# A minibinder for the N-terminal helix of a deazaflavin-dependent oxidoreductase

The surface covered by this binder was a helix near the target's N-terminus, where alanines and larger hydrophobic residues lie among arginines, together with neighbouring loops. The target was a nitroreductase family deazaflavin-dependent oxidoreductase from Nocardiaceae.

Target sequence: MHPISKAALMFRNRAAVALYRRSNGRLGGRSVGLPVLLLTVPGRKTGLSRTTPVIYLEHGSSYVVVGSAFGAKTDPDWVKNLVVAKSAVIRVGDREWEVSARIAVDEERDRLWHEVVMPALPVIAKHEEKSGRMFALGVLVRL

The 63-residue binder began with two helices and a long acidic tail.

Starting sequence: MTKEEKYEELSEAFDSFQAQIILYGLGPEVLEEIRDEFEEFLENDDYDDDDEFDEYADQGYII

This is the structural model for those sequences.
């Protein structure tokens, strides 16, 4: 399989987001058996709003998102953007909210990883091993 | 990359989304929106996106 160009990947992302919005999540609202939200964050370099479909897990009143990038060696760009912005807009199906955003650290990160993330997506531990980094866990709370 | 290669990759992606639009009955307005995006990327050779685009995560589960 040939590598896909950046133009094609960017188009695929924009089209996926459009279909999610127009179908209220009937298209693109689940991935690998887990729910998906649209995460909108300003780009840390450009300031332009960037929307990315992201798998999420609910924990209490929070949405937990994982910066796995399929085991890539660096954090995904949306994680880096989120760290700078400390807030985002999320869309879940047909509803949108502003959220505060923070990265779980230390004991909280370990608890979320073992109690929330790994039970819901067991393969994620192999992806983390392959990546050579600890995956960032974003905690999103409705404002 | 050449203009022909860009067109082929974008067309393959467009055809995939068109099929989904038809299958899920989303209607011609959604197809027009996707076509407008397709044409924008076909004409634009500026890919200034290095703070937002993840290499293998555009399908919504790895990001």
């Amino acid at each position: 399989m040939h590598p896909i160009s950046k133009a094609a990947l960017m188009f695929r992302n924009r089209a996926a987001v459009a279909l999610y919005r127009r179908s209220n999540g009937r298209l693109g609202g689940r991935s690998v058996g887990l729910p998906v939200l649209l995460l909108t964050v300003p780009g840390r370099k450009t300031g332009l709003s960037r929307t990315t479909p992201v798998i999420y897990l609910e924990h209490g009143s929070s949405y937990v998102v994982v910066g796995s990038a399929f085991g890539a060696k660096t954090d995904p760009d949306w994680v880096k953007n989120l760290v700078v912005a400390k807030s985002a807009v999320i869309r879940v199906g047909d509803r949108e909210w502003e959220v505060s955003a923070r990265i779980a650290v230390d004991e909280e990160r370990d608890r979320l990883w073992h109690e929330v993330v790994m039970p819901a997506l067991p393969v994620i531990a192999k992806h983390e091993e392959k990546s050579g980094r600890m995956f960032a866990l974003g905690v999103l709370v409705r404002l | 990359m050449t203009k022909e290669e860009k067109y082929e990759e974008l067309s393959e992606a467009f055809d995939s989304f068109q099929a989904q639009i038809i299958l899920y009955g989303l209607g011609p307005e959604v197809l027009e929106e996707i076509r407008d995006e397709f044409e924008e990327f076909l004409e634009n050779d500026d890919y200034d996106d290095d703070d937002e685009f993840d290499e293998y995560a555009d399908q919504g589960y790895i990001i």

All structures and effects on binding were computed rather than measured. Each variant was made from, and compared with, the best design so far, called the incumbent.

## The binder's helices and tail

Incorporating F14I and D49W was predicted to reduce affinity sharply. Binder F14, in the first helix, had rested against target F11, while D49 in the tail had formed a salt bridge with target K6 and touched target M10. The variant had no reliable pose, so losing the ring, losing the charge or adding tryptophan's bulk could each have been responsible.

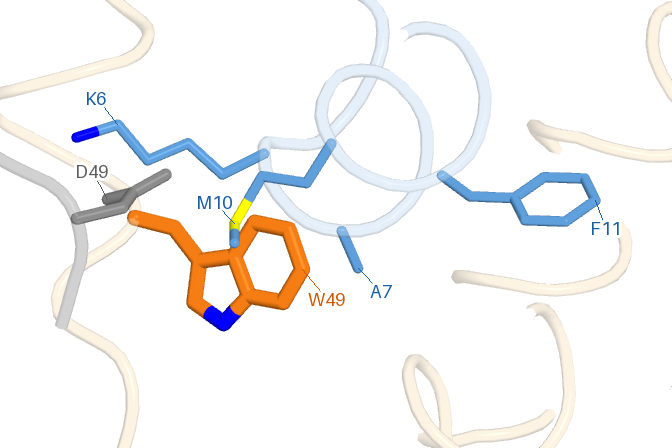
D49W laid onto the earlier pose, with the old side chain gray, the new one orange and target K6, A7, M10 and F11 blue. Dashes in these pictures mark polar contacts in a single prediction; some don't hold up in repeat predictions, and the text doesn't count them.

For the F41W and I62W variant, predicted affinity declined steeply. Binder F41, in the second helix, had nestled among target A7, M10, F11 and R14, whereas I62 in the tail had only grazed the target. The larger indole may have crowded position 41, but no dependable complex emerged to show it.

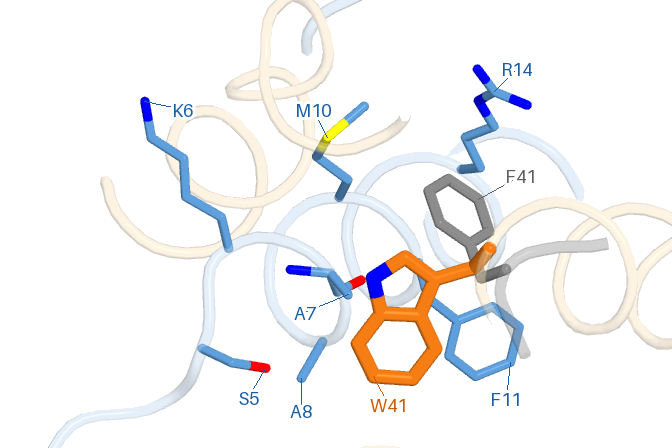
F41W overlaid on the earlier pose, near target A7, M10, F11 and R14.

Computationally, the binder carrying E9K and E37D bound far less favorably than the incumbent. Binder E9 had hydrogen-bonded to the side chain and backbone of target S5, and binder E37 had touched target F11 while pairing with target R14. Lysine cannot accept hydrogen bonds as glutamate does, and aspartate has less reach. Either might explain why the binder could not be placed with confidence.

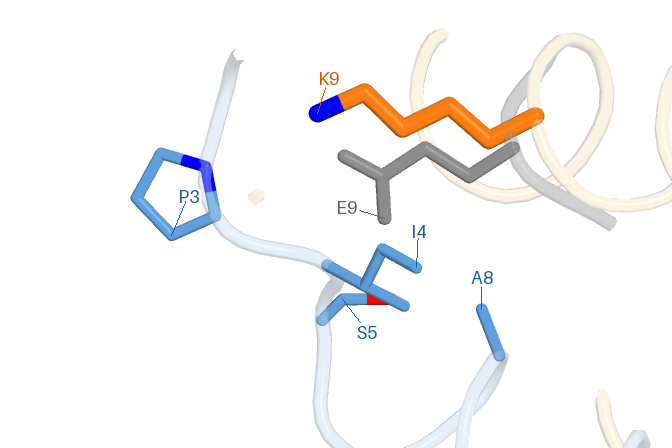
E9K overlaid on the earlier pose, beside target P3, I4, S5 and A8.

With D51W and D58H, both in the tail, predicted binding moved in neither direction. Binder D51 had hydrogen-bonded to the backbone of target R44, K45 and T46. In a shifted pose, W51 lay against target K6, L9 and M10, and H58 reached target M1. Binder E52 lost its salt bridge to target R50, but binder D50 took up hydrogen bonds to target T46, perhaps compensating. Neither mutation was kept.

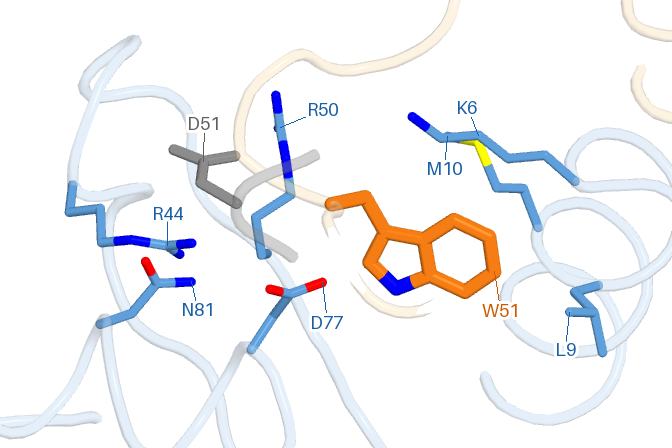
D51W with target K6, L9, M10, R44, R50, D77 and N81.

Introducing F17M and D58F was expected to cut affinity severely. Binder F17 had spread from the first helix across target R12, A15, A16 and L19, while D58 had no lasting partner. A flat ring plausibly covers small alanines better than flexible methionine does, though the uncertain pose and the second mutation left that unproven.

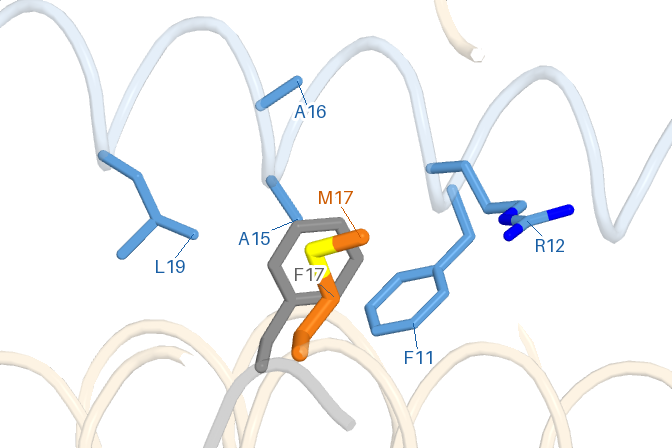
F17M with target F11, R12, A15, A16 and L19.

For Y24F with V30D, modelled affinity fell a long way. Binder Y24, late in the first helix, had touched target L27, and V30, early in the second, had leaned on target R22. Aspartate might seem a good partner for arginine, but no credible pose resulted. Valine may instead have suited the arginine's hydrocarbon stem, although the lost tyrosine hydroxyl could also have mattered.

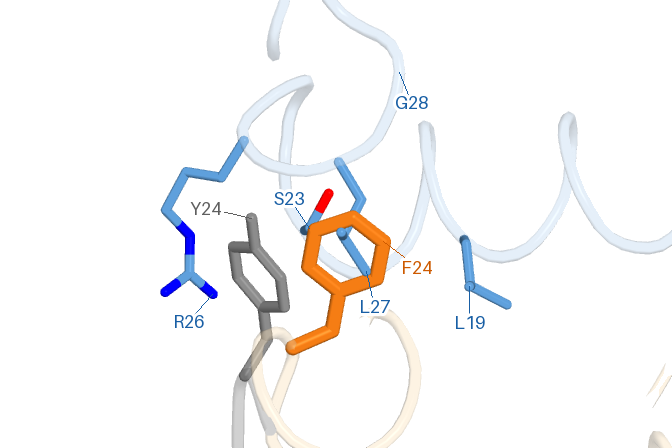
Y24F overlaid on the earlier pose, near target L19, S23, R26 and L27.

In the calculations, the binder carrying E29D and F53Y bound comparably to the incumbent, which stayed. Binder position 29 only brushed target R22 with either acid. In the tail, F53 had contacted target L9 and M10 and made a backbone hydrogen bond to target D77, whereas Y53 met target K6. The contacts did not explain why this cost so little.

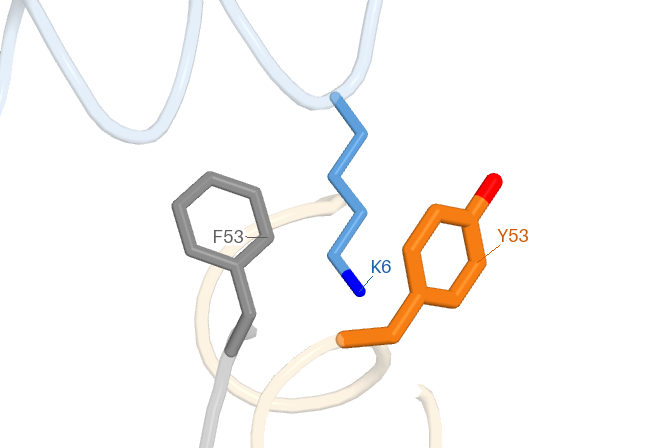
F53Y beside target K6, with the old binder laid onto the new pose.

## The helix ends and the connecting turn

The net predicted effect of Y24V and F41I was neutral, and neither was retained. Binder V24 still touched target L27, and I41 kept all of phenylalanine's partners. Binder V30 gained target A18 and L19, while the tail lost contacts with target R50 and F70. Apparently a branched hydrophobic side chain could stand in for either ring.

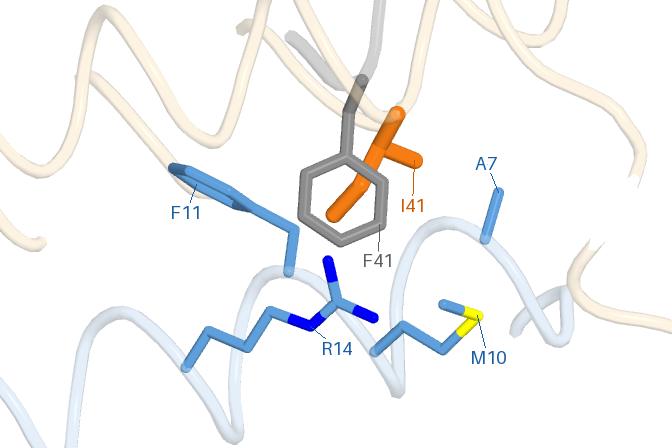
F41I among target A7, M10, F11 and R14.

Incorporating Y24F and L26P was predicted to reduce affinity. Binder F24 stayed against target L27. In the turn, however, L26 had covered target S23 and L27, whereas P26 met target R22, and binder I34 lost target L19. Proline's short, constrained ring may have rearranged the packing, though Y24F was never tested alone.

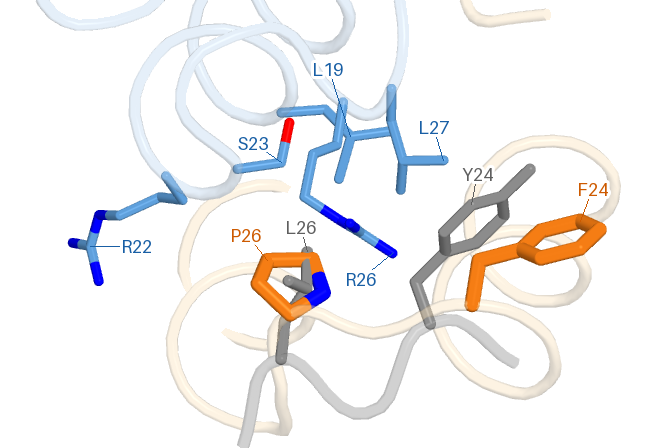
L26P and Y24F with target L19, R22, S23, R26 and L27.

For the F14E and Y24L variant, computed affinity dropped sharply. Binder F14 had contacted target F11, and Y24 target L27, but the variant gave no trustworthy pose. Since valine had been tolerated at position 24, the likelier cause was a charge placed against the target's phenylalanine, which might also have disturbed the binder's own core.

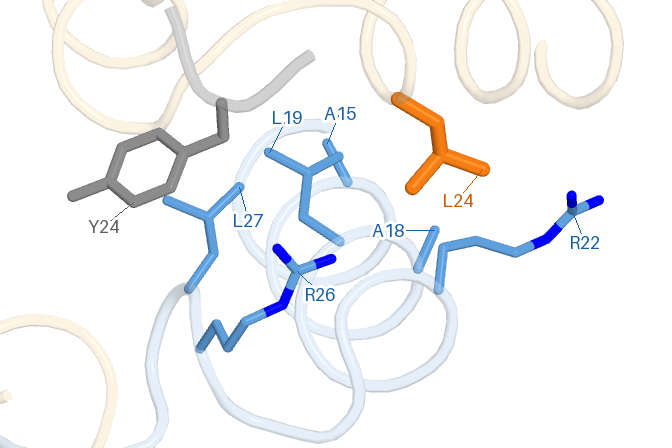
Y24L overlaid on the earlier pose, near target L19, R22, R26 and L27.

## The acidic tail and the second helix

Computationally, the binder carrying D50S and D58V bound more favorably and became the incumbent. Binder D50 had only skimmed target R44, K45 and D77. With the pose shifted, S50 lay against target K45 and made a backbone hydrogen bond to target R50, as did binder D48. Binder Y56 gained target L9, while V58 had no consistent partner. Shedding two charges may have let the very acidic tail settle, but neither mutation could be credited alone.

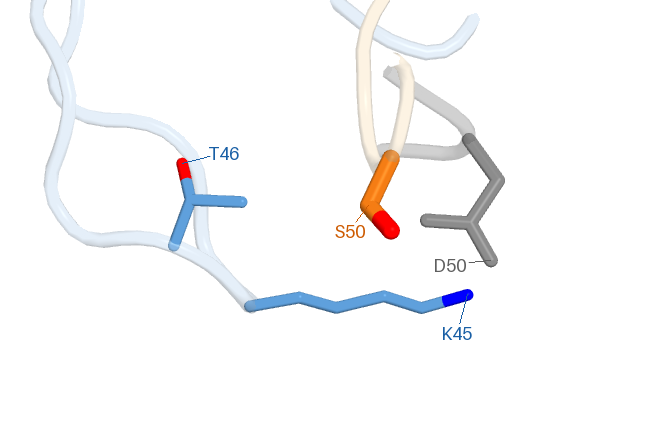
D50S beside target K45 and T46.

With E37M and I62E, predicted binding moved upward, and both were carried forward. Binder M37 gave up the salt bridge to target R14 but fitted against target F11, R14 and A15, while position 62 stayed peripheral. Binder F17 also gained target F11, and Y24 gained target R26. Methionine's long nonpolar chain plausibly suited this patch. If reach mattered more than charge, that would also fit the earlier result with the shorter aspartate, though both came with a second mutation.

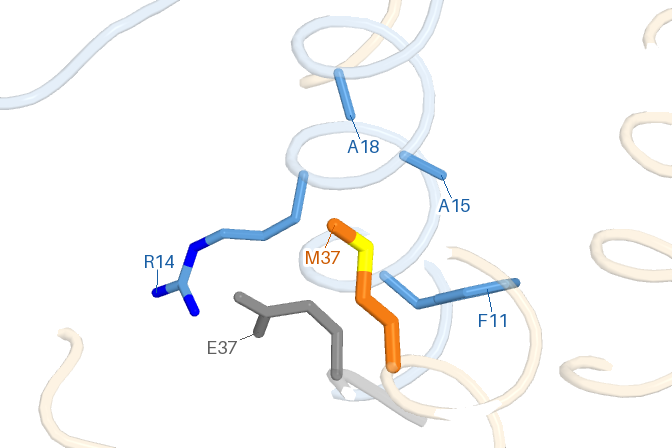
E37M with target F11, R14, A15 and A18.

Adding F41D and Y56F was predicted to weaken binding. Binder D41 formed a salt bridge with target R14 and still touched target F11, but abandoned target A7 and M10. In the tail, position 56 moved from target A69 and F70 to target P53. Given that isoleucine had been tolerated at position 41, the new ion pair probably did not repay the lost hydrophobic cover, though Y56F may have contributed.

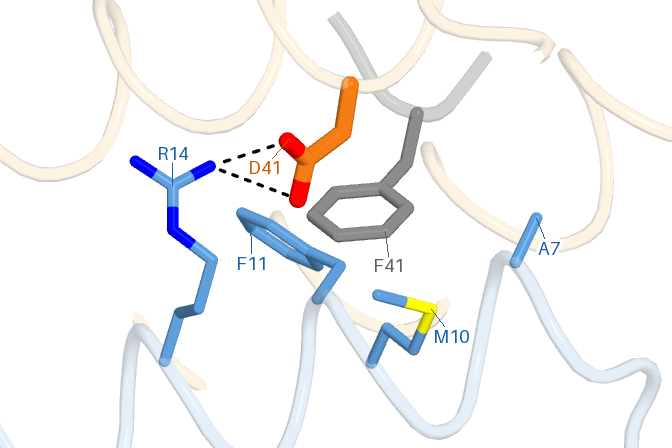
F41D among target A7, M10, F11 and R14.

## Near the two ends of the binder

For the M1N and Y56N variant, expected affinity declined drastically. Binder M1 had touched target S5, and Y56 had lain against target A69 and F70. Small, polar asparagine would poorly replace either packing surface, but there was no convincing pose in which to check.

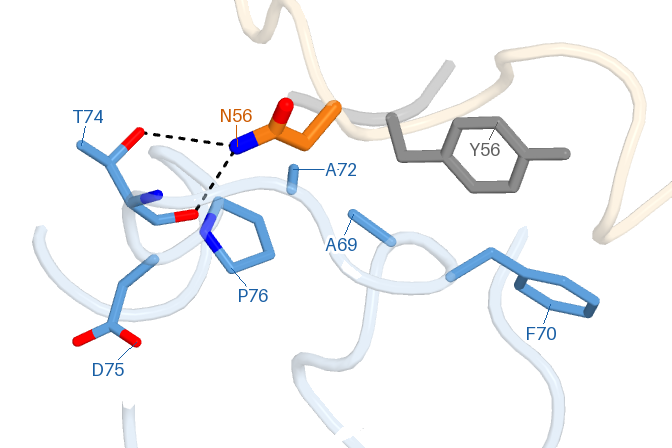
Y56N overlaid on the earlier pose, near target A69, F70 and A72.

As modelled, the binder carrying E9Q and G60N bound better than the incumbent and replaced it. Binder Q9 preserved the contact with target I4 and the hydrogen bonds to target S5, which an amide can accept but lysine cannot. In the tail, N60 exchanged glycine's backbone hydrogen bond to target S31 for contact with target P53. These modest changes did not clearly explain the gain.

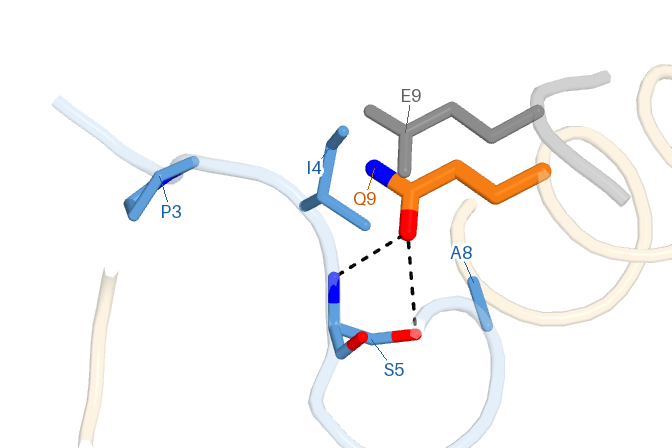
E9Q beside target P3, I4, S5 and A8.

For Y24H with Y61N, predicted binding stayed about level, so the incumbent stood. Binder H24 kept target L27 but lost target R26. Binder Y61 had by then only brushed target F70, and N61 found no regular partner, suggesting that little depended on either lost contact.

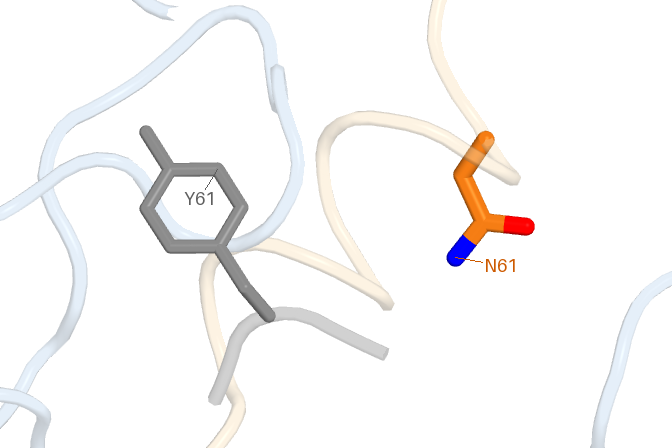
Y61N with the old binder laid onto the new pose and no target residue close enough to draw.

## The whole interface

The best design carried E9Q, E37M, D50S, D58V, G60N and I62E. It was predicted to bind far better than the start, with a confidently modelled interface.

Final sequence: MTKEEKYEQLSEAFDSFQAQIILYGLGPEVLEEIRDMFEEFLENDDYDDSDEFDEYAVQNYEI

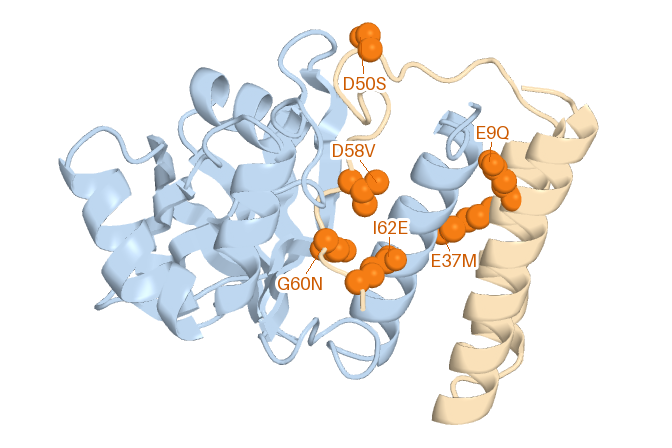
The final complex, with the target pale blue, the binder pale orange and side chains that differ from the start as orange spheres.

The predictions favored a hydrophobic face over the target helix, with binder L10, A13, F14, F17, I34, M37, F38 and F41 surrounding target F11. Because mutations came in pairs, individual preferences remained inferences: aromatic rings at binder positions 14 and 17, a long nonpolar chain at 37, phenylalanine or isoleucine at 41, and leucine and valine at 26 and 30. At the edges, the models favored a hydrogen-bond acceptor such as glutamine at 9 and tyrosine at 56, while position 24 tolerated valine or histidine.

The favored tail dropped the acids at 50 and 58 but kept binder D49 against target K6, and binder D51 and E52 around target R44 to T46 and R50. The changes to avoid, on these predictions, were acids at binder positions 14, 30 or 41, lysine at 9, a shortened side chain at 37, tryptophan at 41 or 49, and proline at 26.